Side-chain swaps in a minibinder against a Jeotgalicoccus YokE-like PH domain-containing protein

Target sequence: MDNILNLINSKYWVIVTSTDNEIVFATERHEYTIYKRPIFGFRFTVSSLIHIERHDIIFKDEEELISFIKTNKASWEEKVISPIA

Starting binder, 80 residues: SREEAEDIGLSPDEKREKEKRNLRILMGRFIRLLGRLNRRLAQLMADGNASQDEIRKMIQLITKITIQLMADMAELAALN

Backbone model:
């Protein structure tokens, strides 16, 4: 999970939980959960804290998840921003 | 729009109760997140290894969520 944690290094998010199997990070508007599935792969969840909305994505392995994070990180920062500043 | 379409068959009392239920769900999410944040903050402060920037960001988030939770409580009271 260290490779994933390194990607989430941003002034826009707070790390809420970091264990061998789970990373939770959040803003005031969204909670994001990365869960390592028991047999293989990862579950990525985005939950709104201000609306009744939730999205789940299943990835087959760490490489697929990392690629997804890299591709979408800037868009997330733009859309979910009420940053510390 | 979507909320209006779903509400067409609801009485004023039923609309009020639905709104209160949704608000309680969102408040529950904030309460759980605050619990996790407070536990993490206590760990970071006890360990002495966390950066001051990380601690500051966590306190700021706790503050923002607490303010939103207080606003939600007031809104819930207004619906009663």
């Amino acid at each position: 999970m260290d490779n994933i944690l390194n990607l989430i290094n941003s002034k826009y998010w707070v790390i809420v939980t970091s264990t061998d199997n789970e990373i939770v990070f959040a803003t005031e508007r969204h909670e994001y959960t990365i869960y390592k599935r028991p047999i293989f792969g990862f579950r990525f969840t985005v939950s709104s804290l201000i609306h009744i909305e939730r999205h789940d994505i299943i990835f087959k392995d760490e490489e697929e998840l990392i690629s997804f994070i890299k591709t979408n990180k800037a868009s997330w920062e733009e859309k979910v921003i009420s940053p510390i500043a | 729009s979507r909320e209006e379409a779903e509400d067409i068959g609801l009485s004023p009392d039923e609309k009020r109760e639905k709104e209160k239920r949704n608000l309680r769900i969102l408040m529950g999410r904030f309460i759980r997140l605050l619990g996790r944040l407070n536990r993490r903050l206590a760990q970071l402060m006890a360990d002495g290894n966390a950066s001051q920037d990380e601690i500051r960001k966590m306190i700021q988030l706790i503050t923002k969520i607490t303010i939103q939770l207080m606003a939600d409580m007031a809104e819930l009271a207004a619906l009663n």

The site on this YokE-like protein spans strand residues, including V14, V16, A26 and E31, and neighboring loops, one of which runs from L49 to E53. Binder helix 2 lies against that loop and target V16, while helix 3 covers target V14 and E28. All structures and binding outcomes described here come from computation, not measurement. Each variant is built on and compared with the working design, meaning the best one so far.

L26T+L33W changes two helix 2 leucines: L26 rests on target I50, H51 and I52, and L33 on target V16, A26 and L49. The pair is computed to be strongly unfavorable. No reliable binding arrangement emerges. Threonine may cover the loop poorly and tryptophan may be too large, but their effects cannot be separated.

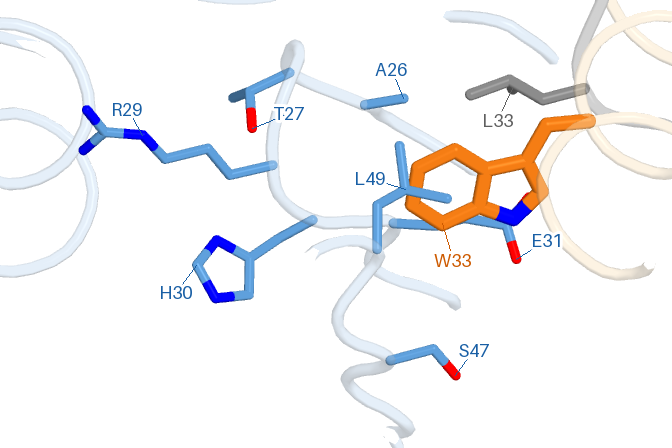
Binder swap L33W near target A26, E31 and L49, with the old side chain gray, the new one orange and target residues blue. In every panel, a dashed line is a polar contact in that particular model; the text goes by what most predictions agree on, which may be fewer bonds.

In R36K+K57R, the original R36 leans on target V16, and K57 hydrogen-bonds to the backbone of target S10. This variant is computed to be favorable and becomes the working design. K36 keeps the V16 contact and adds a salt bridge to target E31, while R57 lies against target K11. Binder R29 also gains backbone hydrogen bonds to target I52 and E53. The added polar contacts probably help, though neither swap can take the credit alone.

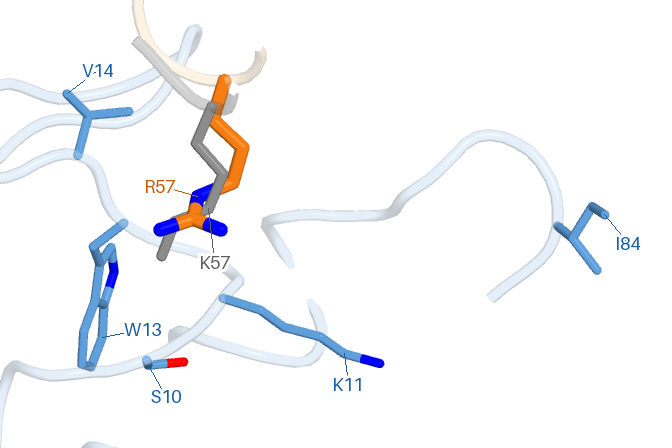
Binder swap K57R beside target S10, K11, W13 and V14.

R29T+L33R replaces the arginine that bonds to the backbone of target S48, H51, I52 and E53, along with the leucine seated on target V16, A26, E31 and L49. The result is computed to be highly unfavorable, and the binder has no dependable placement. Threonine is likely too short to span the loop, and arginine would bring charge onto a mostly nonpolar patch.

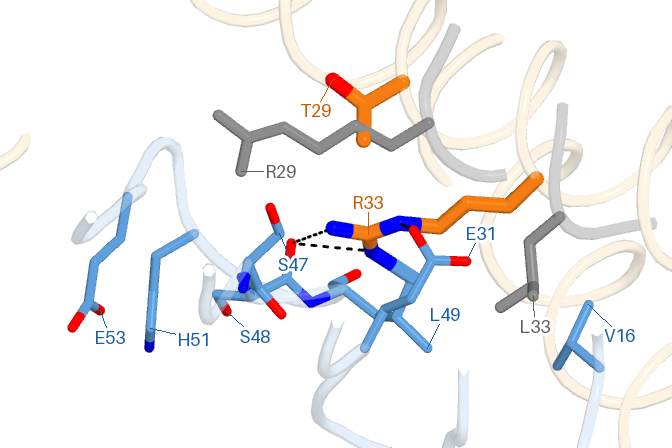
Binder swaps R29T and L33R with target V16, E31, S48, L49, H51 and E53.

L33N+K36L alters the same leucine and the lysine paired with target E31. It is computed to be unfavorable by a wide margin, leaving the complex poorly defined. Leucine cannot form the salt bridge, and polar asparagine is presumably costly to bury against target V16 and L49.

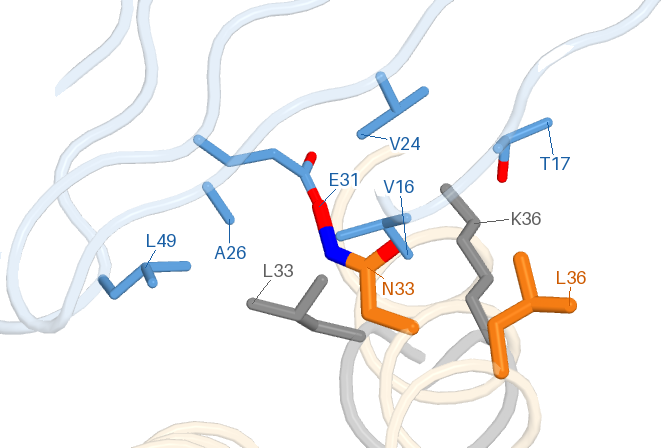
Binder swaps L33N and K36L among target V16, A26, E31 and L49.

K36F+L61R exchanges K36, which meets target V16 and E31, and helix 3 residue L61, which covers target V14, A26, T27 and E28. This combination is computed to be very unfavorable. No trustworthy contacts can be read, but a lost salt bridge and a charge pushed against V14 and A26 are both plausible causes.

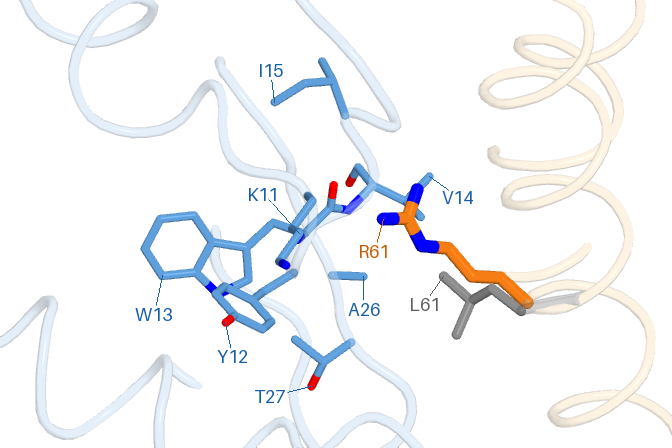
Binder swap L61R, overlaid on the earlier design's pose, near target V14, A26 and T27.

L33M+R40Y changes the leucine over target V16, A26 and L49, plus a helix 2 arginine that only grazes target I15 and V16. The variant is computed to be strongly unfavorable, with no settled binding position. Methionine is nonpolar too, so position 33 may depend on leucine's branched shape, although the tyrosine could share the blame.

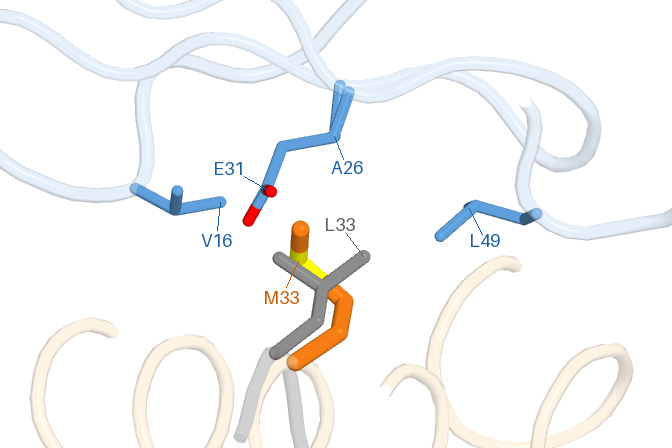
Binder swap L33M facing target V16, A26, E31 and L49.

K36H is a single swap of the lysine that touches target V16 and pairs with target E31. It is computed to be unfavorable. Histidine still reaches V16, but the salt bridge disappears, as does the contact between binder L33 and E31. A shorter, mostly neutral side chain seems a poorer partner for this glutamate.

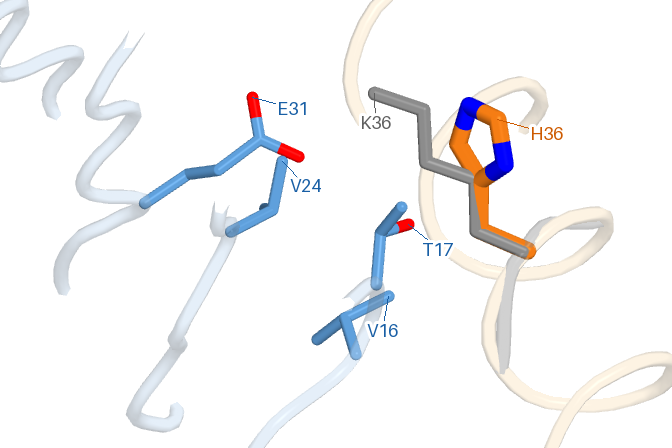
Binder swap K36H with target V16, T17, V24 and E31.

R32A+R40Y removes two peripheral helix 2 arginines, R32 brushing target E31 and R40 brushing target I15 and V16. Together the swaps are computed to be unfavorable. A32 makes no lasting contact, while Y40 settles against I15 and V16. That extra packing does not explain the decline, which may reflect less positive charge near E31.

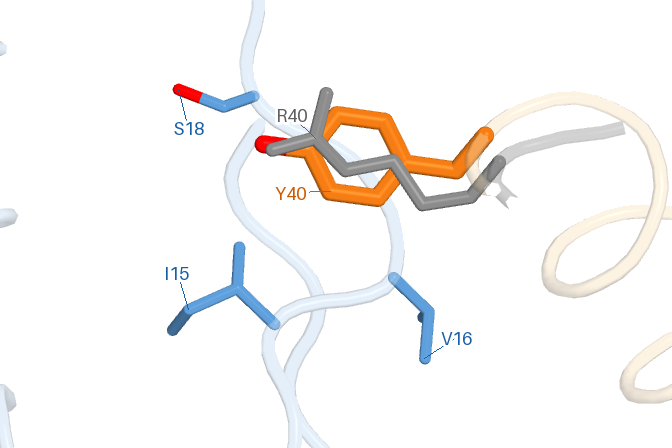
Binder swap R40Y next to target I15, V16 and S18.

L26H+L33P replaces the leucine on target I50, H51 and I52 and the leucine on the patch around target V16 and L49. The change is computed to be heavily unfavorable, and the binder's position becomes uncertain. Proline lacks a backbone NH and probably distorts helix 2, while histidine may suit the loop's isoleucines poorly.

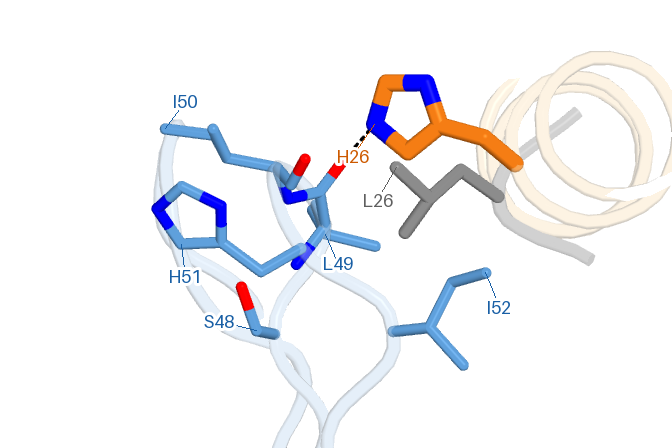
Binder swap L26H along target S48 through I52.

M58V+I65L lies in helix 3, where M58 contacts target V14 and I65 has no consistent partner on the target. It is computed to be strongly favorable, and both swaps enter the working design. V58 stays on V14, L65 lightly touches target E28 and L49, and binder R40 gains a hydrogen bond to the backbone of target I15. The helices may seat better with these side chains, though the modest contact changes do not reveal which swap matters.

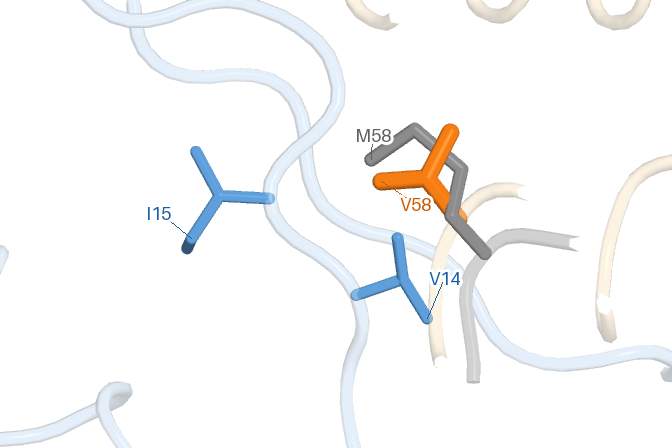
Binder swap M58V beside target V14 and I15.

F30I changes a helix 2 phenylalanine that sits against target L49. The swap is computed to be favorable and is carried forward. Isoleucine touches the same residue, so the contacts leave the gain unexplained; a smaller aliphatic group may simply fit better.

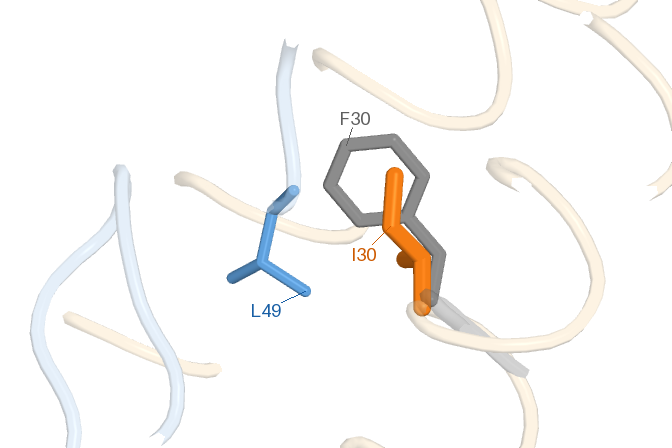
Binder swap F30I opposite target L49.

In L37R+R57L, the outgoing L37 rests on target V16 and R57 on target K11. This pair is computed to be very unfavorable and yields no credible bound arrangement. Charge against nonpolar V16 is a likely problem, though losing R57 may also contribute.

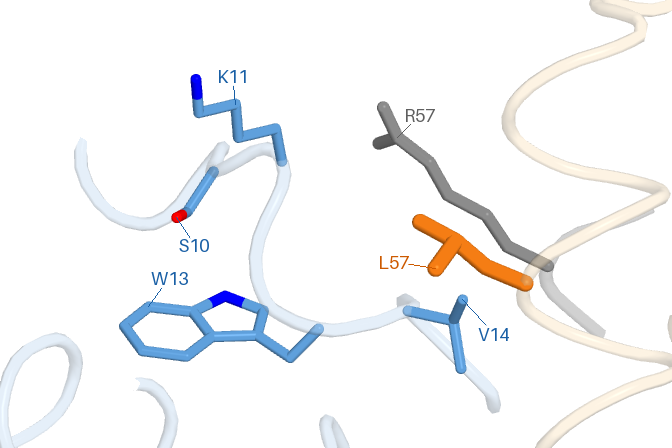
Binder swap R57L near target S10, K11, W13 and V14.

G48P+Q68N involves a binder loop glycine with no regular target contact and a helix 3 glutamine that skims target I50. It is computed to be about neutral, so the working design stands. P48 stays out of the interface and N68 just reaches target E28, suggesting that neither position contributes much.

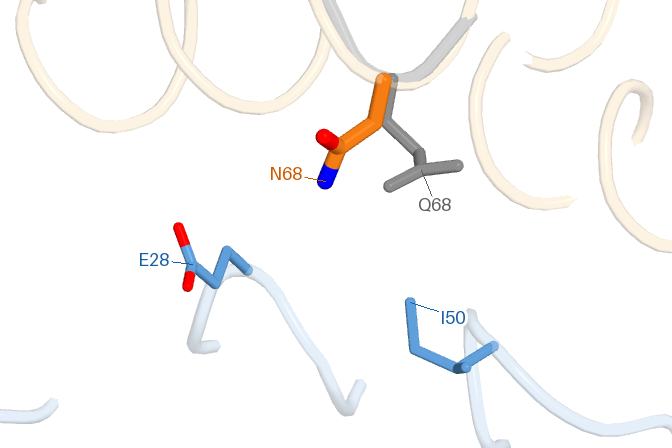
Binder swap Q68N with target E28 and I50.

R29V+L65R replaces R29, which bonds to the target backbone while lying near the like-charged target R54, and L65, which now rests on target E28. The outcome is computed to be sharply unfavorable. V29 only grazes target L49, and R65 hydrogen-bonds to the E28 backbone. Binder L33 loses target A26, and binder L61 loses target T27. Losing R29's hydrogen bonds probably outweighs any relief from charge repulsion, although R65 may also disturb the fit.

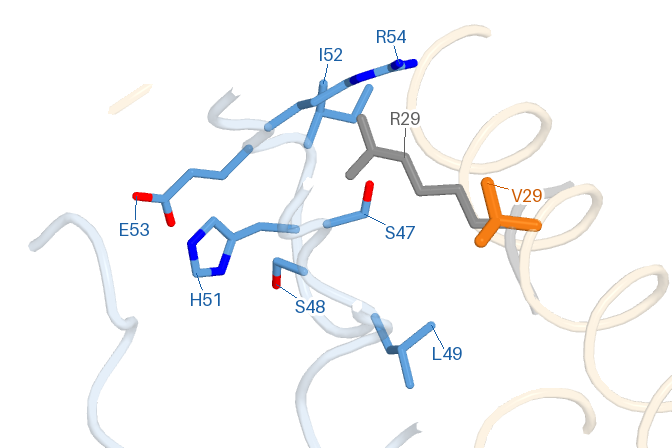
Binder swap R29V near target S48, L49, H51, I52, E53 and R54.

I8A shortens a binder loop residue that has no persistent contact with the target. Its effect is computed to be essentially neutral, and it is not kept. Alanine is likewise outside the interface, which probably explains the indifference.

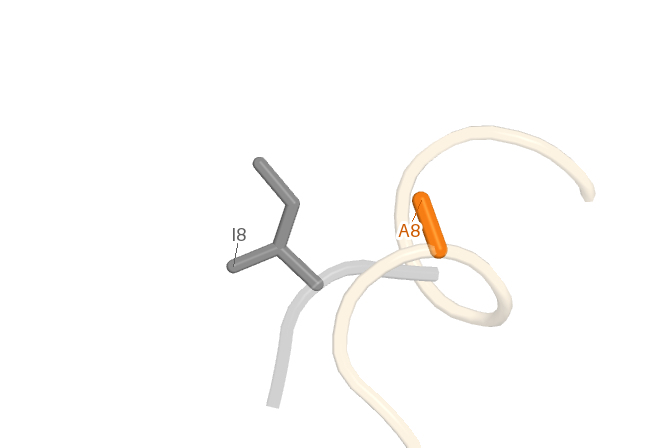
Binder swap I8A, with no target residue close enough to draw.

R40H changes the arginine that bonds to the backbone of target I15 and leans on target V16. It is computed to be roughly neutral, and R40 stays. Histidine makes both contacts too, so the position appears not to require arginine's length or charge.

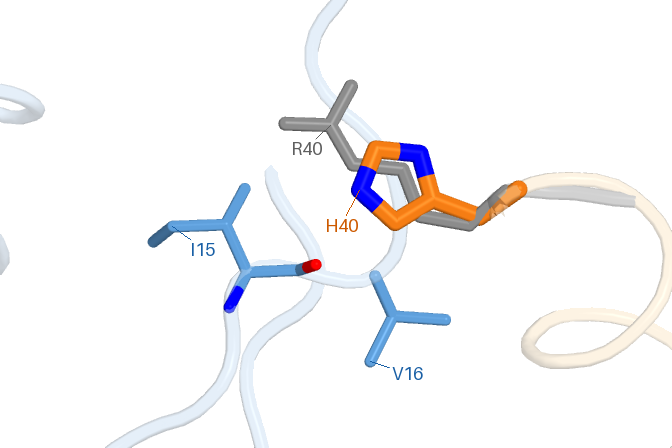
Binder swap R40H alongside target I15 and V16.

The best design overall carries F30I+R36K+K57R+M58V+I65L. It is computed to be far more favorable than the start, with a confidently predicted interface.

Final binder sequence: SREEAEDIGLSPDEKREKEKRNLRILMGRIIRLLGKLNRRLAQLMADGNASQDEIRRVIQLITKLTIQLMADMAELAALN

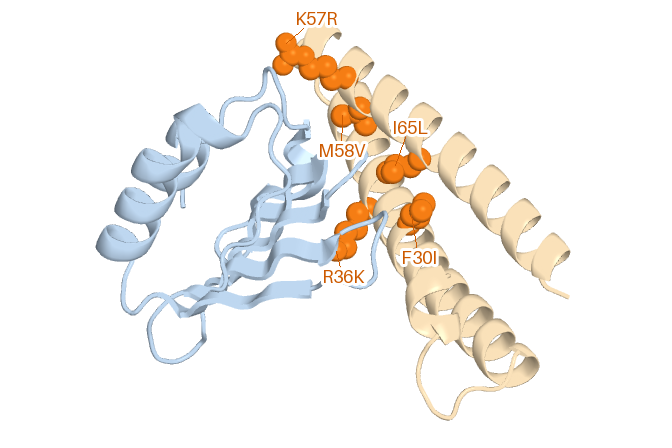
The whole final complex, with the target pale blue, the binder pale orange and side chains that differ from the start as orange spheres.

For this target, the predictions favor a core of medium-sized aliphatic side chains. On helix 2, L26 covers target I50 to I52, I30 meets target L49, and L33 and L37 share target V16. On helix 3, V58 and L61 cover target V14, with L65 beside target E28. Isoleucine is preferred to phenylalanine at binder position 30, whereas V58 and L65 are supported only as a pair.

Around that core, the predictions favor an arginine at binder position 29 to hydrogen-bond with the target backbone at S48 and H51 to E53, and a lysine at 36 to pair with target E31. Binder position 40 accepts arginine or histidine for bonding to the target I15 backbone, and the swaps tried at 8, 48 and 68 make little difference. They argue against shortening binder R29, removing the charge at 36, or placing polar, charged, bulky or helix-breaking residues at the core leucines. Every variant that replaces L33, even with methionine, is predicted to bind much worse, although each also carries a second swap.